Side-chain changes in a nanobody against a YdhG-like domain-containing protein

The target was a YdhG-like domain-containing protein: MTDKKPFATIDEYISIFPADIQVILEKVRQAIHKAAPEAAETMSYAIPTFDLNGKHVVFFAGWKHHISLYPLPAGDEAFQQAIAHYKRAKGSIQFPLDKPIPYDLVVQIVTLLIKETPEKGS

The starting nanobody, numbered sequentially along its chain, was: EVQLVESGGGVVQPGRSLRLSCAASGFPFGMHAMHWVRQAPGKGLEWIGNIDDDGDTDYNPSLKSLVTISRDDSTNTLYLQMNSLRAEDTAIYYCARGVGYSSGGYQLMDYWGKGTLVTVSS

In silico complex, binder last:
Amino acid sequence: MTDKKPFATIDEYISIFPADIQVILEKVRQAIHKAAPEAAETMSYAIPTFDLNGKHVVFFAGWKHHISLYPLPAGDEAFQQAIAHYKRAKGSIQFPLDKPIPYDLVVQIVTLLIKETPEKGS
Amino acid sequence: EVQLVESGGGVVQPGRSLRLSCAASGFPFGMHAMHWVRQAPGKGLEWIGNIDDDGDTDYNPSLKSLVTISRDDSTNTLYLQMNSLRAEDTAIYYCARGVGYSSGGYQLMDYWGKGTLVTVSS
Repeated sequence: MTDKKPFATIDEYISIFPADIQVILEKVRQAIHKAAPEAAETMSYAIPTFDLNGKHVVFFAGWKHHISLYPLPAGDEAFQQAIAHYKRAKGSIQFPLDKPIPYDLVVQIVTLLIKETPEKGS
Repeated sequence: EVQLVESGGGVVQPGRSLRLSCAASGFPFGMHAMHWVRQAPGKGLEWIGNIDDDGDTDYNPSLKSLVTISRDDSTNTLYLQMNSLRAEDTAIYYCARGVGYSSGGYQLMDYWGKGTLVTVSS
């Protein structure tokens, strides 16, 4: 019995998924980095997490049939139209794995989350 | 701190049904897969099934027709419905928090409850 904790890194988290899902999760990870190049990777509650300015900006998780991002930003009317056909629940948005993942929308979501997150001490 | 507390166990007659509950706290319950696992006297752990963040379930094929897993994210509660109970269903029943997701096999479970005993006896 040598397992002491589930995941120290996002790499370790991704590594347990099937190979085709690993590719998708890596692309989601890279889309988040594109939107938040100074964000630090971490693991919170055993979930892939990106931190900026001392706050958790976004979480992502892989599931059997979908990817989830948490939380969902408010955005403007154009953003709400862009996400209208995706499943949204519990402050999240879900992207089915049996359809192309909209990586440019992931970039947009993270950009909005950064704008909507108040800075510490301001 | 993560807490998982099972309840609803006890002595039940063969052929009856029983619903177990697992109260969760200390983590964002809606962002995790949740599992049920049991251990009969003198036996190893037997995975019963899991439920993902949007309610999709996966079951041990040998138990699939006998059990139903559900979740209520508004009360942070996981449920196990068991029907047509038999003497061999006598076991300690545990709920566990899932981390990550892998196809076709044992999934990583990082926190476990203390279990609730179900005894199926005349």

All structures and shifts in binding described here were computed, and none was measured.

The first mutant carried D54S in the binder's CDR2, and its predicted affinity was higher. The aspartate had rested against the target's K87 and Q94, forming a salt bridge with K87. Serine instead made hydrogen bonds to the target's H66 and Q94, while binder D73 stopped leaning on target K90. The salt bridge was apparently dispensable, perhaps because an exposed charge pair gains little over contact with water. This mutant became the parent, the design on which further changes were made.

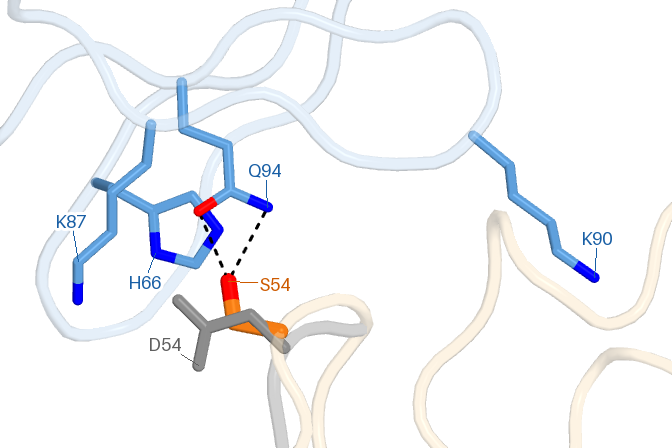
D54S, with the old side chain in gray, the new one in orange and target residues H66, K87, K90 and Q94 in blue. Each close-up shows one of several predicted models, with close polar atoms joined by dashes; the text goes by what most predictions agree on, which may be fewer bonds.

L108I, in CDR3, gave a better predicted binder and was kept. Leucine had touched the target's F7 and I16, whereas isoleucine, equally hydrophobic but branched closer to the backbone, touched only F7. These contacts did not explain the gain.

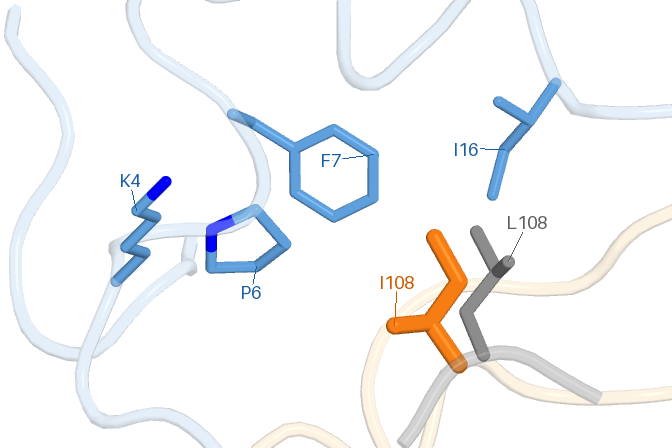
L108I beside target residues K4, P6, F7 and I16.

The next mutant combined A33G in CDR1 with S54Y in CDR2, and predicted affinity rose. Glycine gave up most of alanine's contact with target W63. Serine, in this parent's model, lay against target K87 alone, but tyrosine spread across K87, R88, A89 and Q94. It also formed hydrogen bonds with the target's S92 and with the backbone of A89, S92 and I93. A broad ring tipped with a hydroxyl seemed well suited to this loop and strand, although this mutant alone could not divide the credit. Both changes were carried forward.

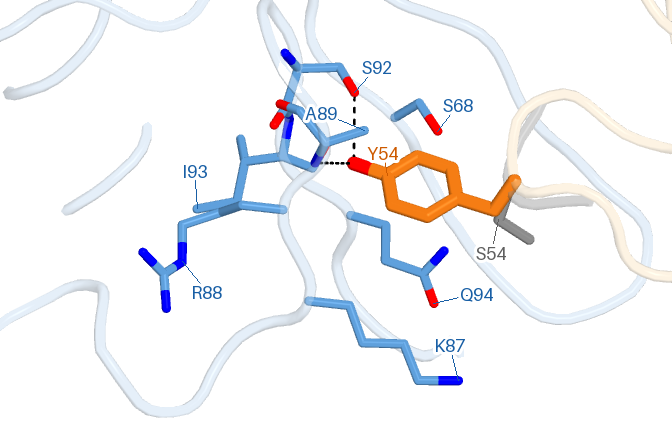
S54Y among target residues K87, R88, A89, S92, I93 and Q94.

I108L put leucine back in CDR3, and the result was a better predicted binder that became the parent. Both side chains met the target's F7 and I16 in this comparison, and binder Y101 gained a contact with target W63. Since the swap had now been favored in each direction, on different backgrounds, it showed no general preference between the two isomers.

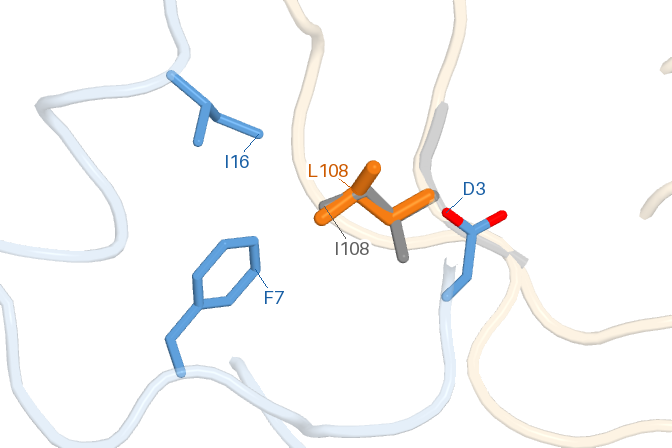
I108L with target residues D3, F7 and I16.

With M31F in CDR1, predicted affinity was lower, and the parent stayed. Phenylalanine met the same target residues as methionine, I47, F59 and Y70, but the neighboring binder residue H32 lost touch with I47. A flexible chain may have fitted this hydrophobic patch more comfortably than a rigid ring.

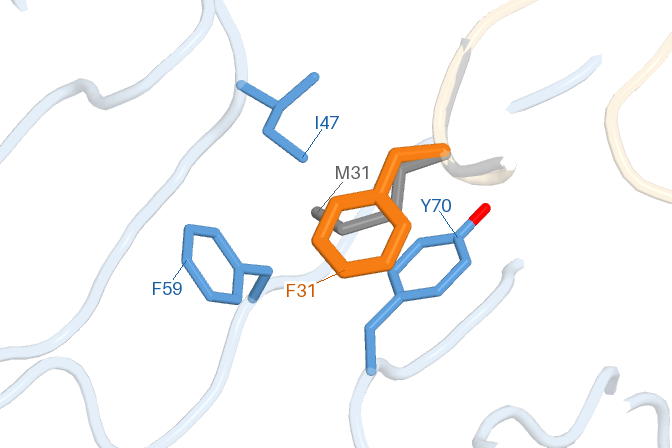
M31F against target residues I47, F59 and Y70.

M31W, at the same position, made a poorer predicted binder and was set aside. Tryptophan also reached the target's I47, F59 and Y70. Farther away, binder Y111 gained a hydrogen bond to the backbone of target K4, and binder S103 came off target P18. Taken together, the two aromatic mutants suggested that shape mattered more here than added hydrophobic surface.

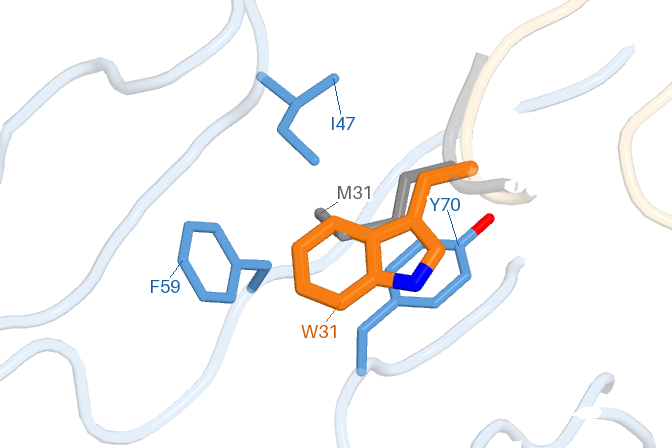
M31W against target residues I47, F59 and Y70.

The CDR3 change Q107I lowered predicted affinity sharply. Glutamine had only grazed target W63, while isoleucine settled against target K4, and binder H32 gained side-chain contact with target Y45. However, binder S103 lost both its backbone hydrogen bond to target I16 and its contact with P18. The branched residue may have rearranged CDR3 at the expense of that attachment, and the parent kept glutamine.

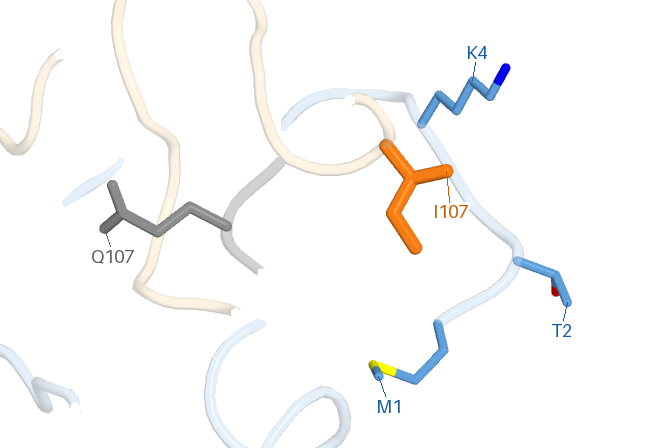
Q107I, with the old binder laid onto the new pose, near target residues M1, T2 and K4.

G30D and H32I, made together in CDR1, produced a far poorer predicted binder, and neither was kept. Position 30 remained at the fringe of target Y70. Isoleucine at 32 preserved the contact with target I47 but lost histidine's hydrogen bond to the backbone of Y45. Elsewhere, binder D73 no longer lay against target K90, and binder S103 and L108 both lost their hold on target I16. Removing a polar partner from the target's backbone was a plausible cost, but the effect of the added charge could not be separated from it.

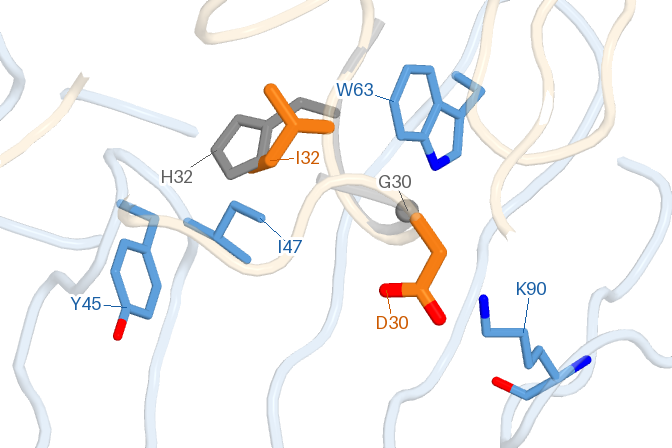
H32I and G30D with target residues Y45, I47, W63 and K90.

Predicted affinity was much lower for P28E, in CDR1, so proline remained. Glutamate still lay against target Y45, as proline had, but binder M31 lost its contact with target I47. Proline restricts the backbone and offers a compact nonpolar face to aromatic rings, so a flexible, charged replacement may have loosened the loop that positioned M31.

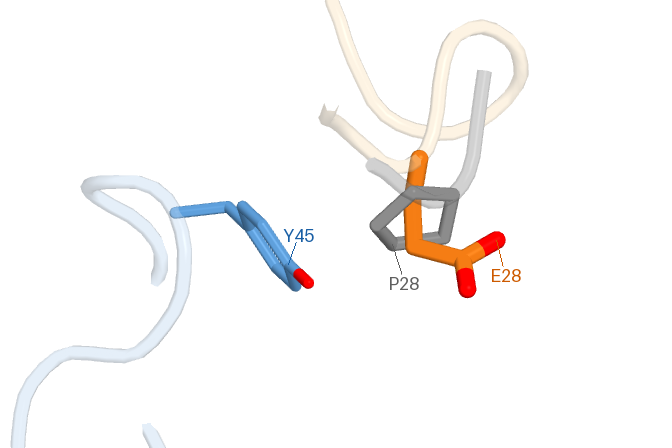
P28E next to target residue Y45.

The G33I mutant, also altered in CDR1, was a much poorer predicted binder than the parent and was dropped. Glycine had scarcely reached target W63, whereas isoleucine pressed against it. More contact need not mean a better fit: binder D52, D53 and Y101 already surrounded that tryptophan, and a bulky branched side chain may have crowded the site.

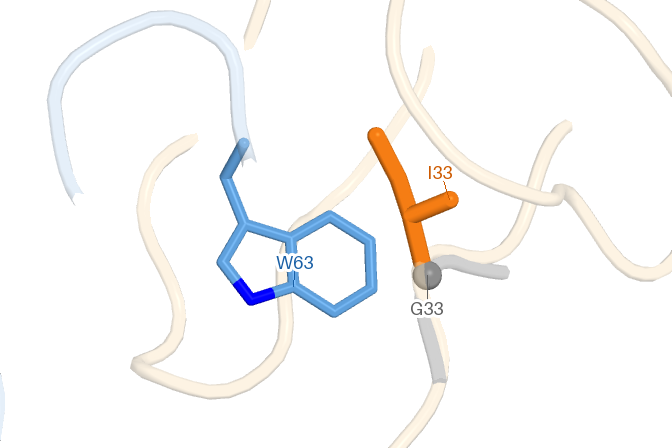
G33I next to target residue W63.

Y101D, in CDR3, brought a large fall in predicted affinity. Tyrosine had spanned the target's F17, P18, W63 and K64, and aspartate retained only W63. Binder S103 also parted from target I16 and P18, and binder L108 from I16. New contacts from binder H32 to target Y45 and from binder V99 to target P6 evidently did not compensate. The ring, which stayed in the parent, probably both covered nonpolar surface and supported the rest of CDR3.

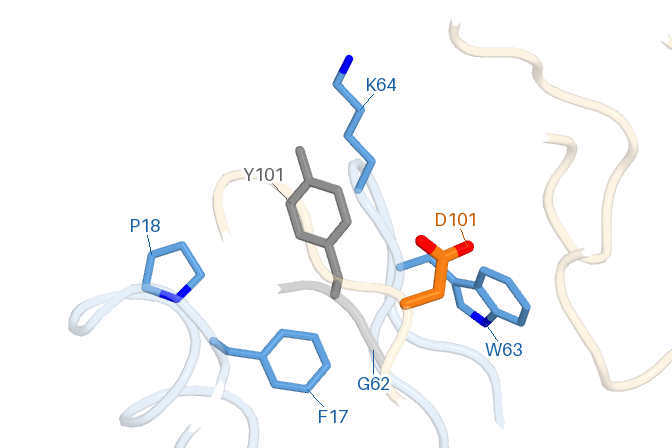
Y101D among target residues F17, P18, G62, W63 and K64.

Y101E placed a longer acid at that position, and it too was a far poorer predicted binder. Glutamate touched only target W63, with the same losses at binder S103 and L108. Neither acid formed a salt bridge with the nearby target K64, which already had a partner in binder D58. A neighboring lysine was thus a poor guide to what this site favored, and tyrosine was again retained.

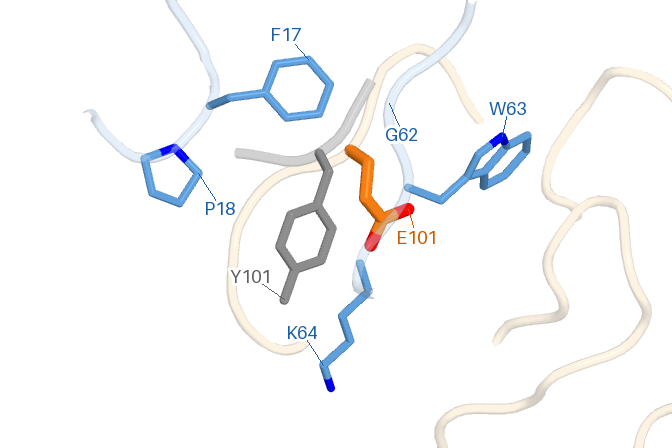
Y101E among target residues F17, P18, G62, W63 and K64.

When Y54S returned serine to CDR2, predicted affinity was far lower. Only the contact with target K87 survived. The hydrogen bonds to the target's A89, S92 and I93 disappeared, as did the contacts with R88 and Q94, and binder D73 ceased to rest on target K90. Because G33 was unchanged, this mutant isolated position 54 and supported tyrosine as a major contributor to the earlier paired gain. It left open whether glycine had helped as well.

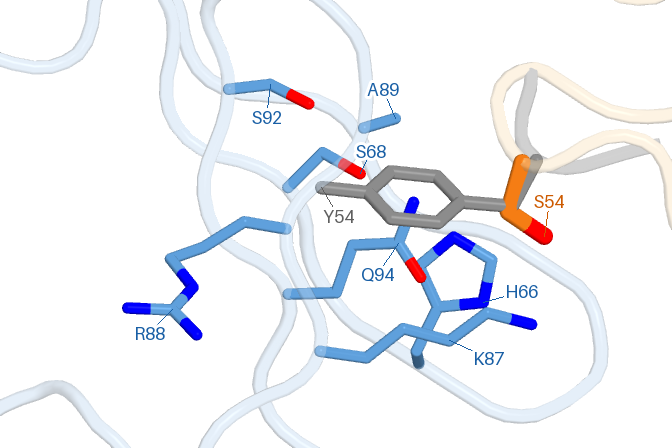
Y54S with target residues H66, S68, K87, R88, A89, S92 and Q94.

Pairing M31F in CDR1 with Y54D in CDR2 gave a much poorer predicted binder, leaving the parent in place. Phenylalanine again met the target's I47, F59 and Y70. Aspartate touched target K87 and Q94 and restored the salt bridge to K87, but lacked tyrosine's hydrogen bonds. The side chain of binder H32 shifted from target I47 to Y45, and binder Y101 left target W63. M31F alone had cost less, which suggested that the salt bridge was a poor substitute for the tyrosine.

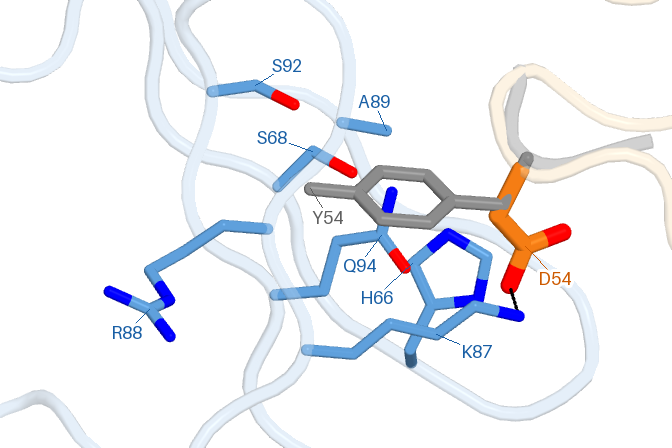
Y54D with target residues H66, S68, K87, R88, A89, S92 and Q94.

S103G, in CDR3, left predicted affinity much lower and was not kept. Serine had rested on target P18 and made a backbone-to-backbone hydrogen bond with target I16, while glycine made no lasting contact. Glycine has the backbone atoms needed for that bond, so its greater freedom probably let the loop drift away.

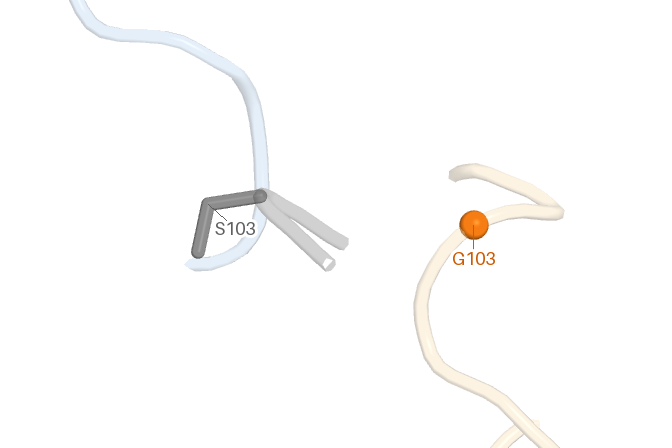
S103G, with the old binder laid onto the new pose and no target residue close enough to be drawn.

The adjacent change, S102N, yielded a poorer predicted binder. Serine and asparagine each only brushed the target's I16 and P18, but binder S103 lost its contact with P18. The larger side chain may therefore have acted indirectly, by disturbing its neighbor.

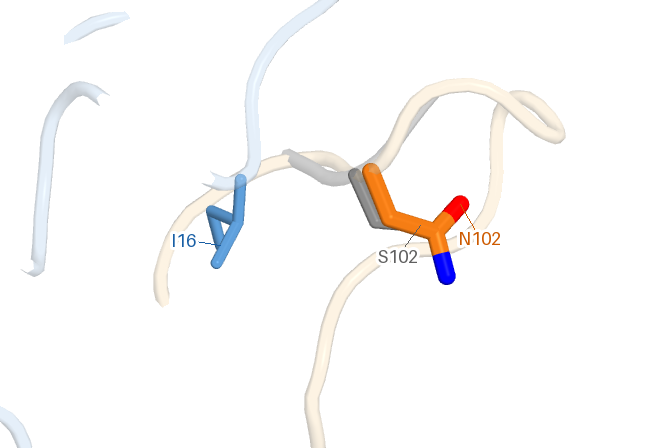
S102N near target residue I16.

The best design overall was the parent established by I108L. It differed from the start by A33G and D54Y, its predicted affinity was far higher, and its interface was modelled with confidence.

Its sequence was: EVQLVESGGGVVQPGRSLRLSCAASGFPFGMHGMHWVRQAPGKGLEWIGNIDDYGDTDYNPSLKSLVTISRDDSTNTLYLQMNSLRAEDTAIYYCARGVGYSSGGYQLMDYWGKGTLVTVSS

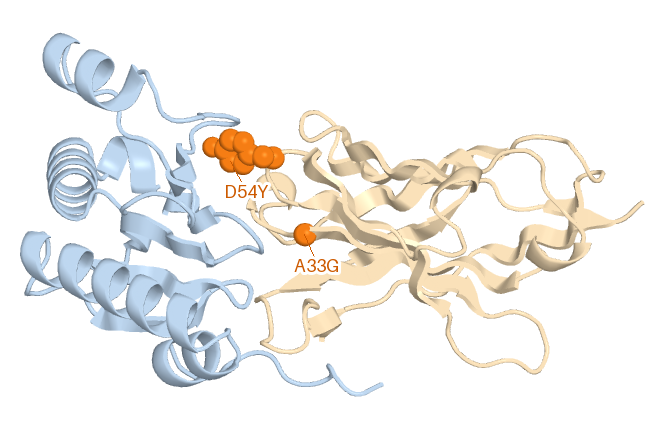
The whole final complex, with the target in pale blue, the binder in pale orange and the side chains that differ from the start as orange spheres.

Against this target, the predictions favored a tyrosine at binder position 54, lying along the target's K87 to Q94 stretch and hydrogen bonding to its backbone, and another at 101, covering the target's F17, P18, W63 and K64. In CDR1 they favored proline at 28 against target Y45, flexible methionine at 31 on target I47, F59 and Y70, a very small residue at 33, and probably histidine at 32. In CDR3 they favored serine at 103 beside target I16 and P18, with leucine or isoleucine at 108 against target F7. Binder D53, hydrogen bonded to the target's W63, H66, S68 and Y70, and the salt bridges from binder D58 and D73 to target K64 and K90 also belonged to the modelled interface, though none was varied.

The predictions disfavored acids at 28 and 101, short polar residues in place of tyrosine at 54, aromatic rings at 31 and bulk at 33. They also went against the changes at 102, 103 and 107 that loosened the hold of CDR3 on the target around I16 and P18.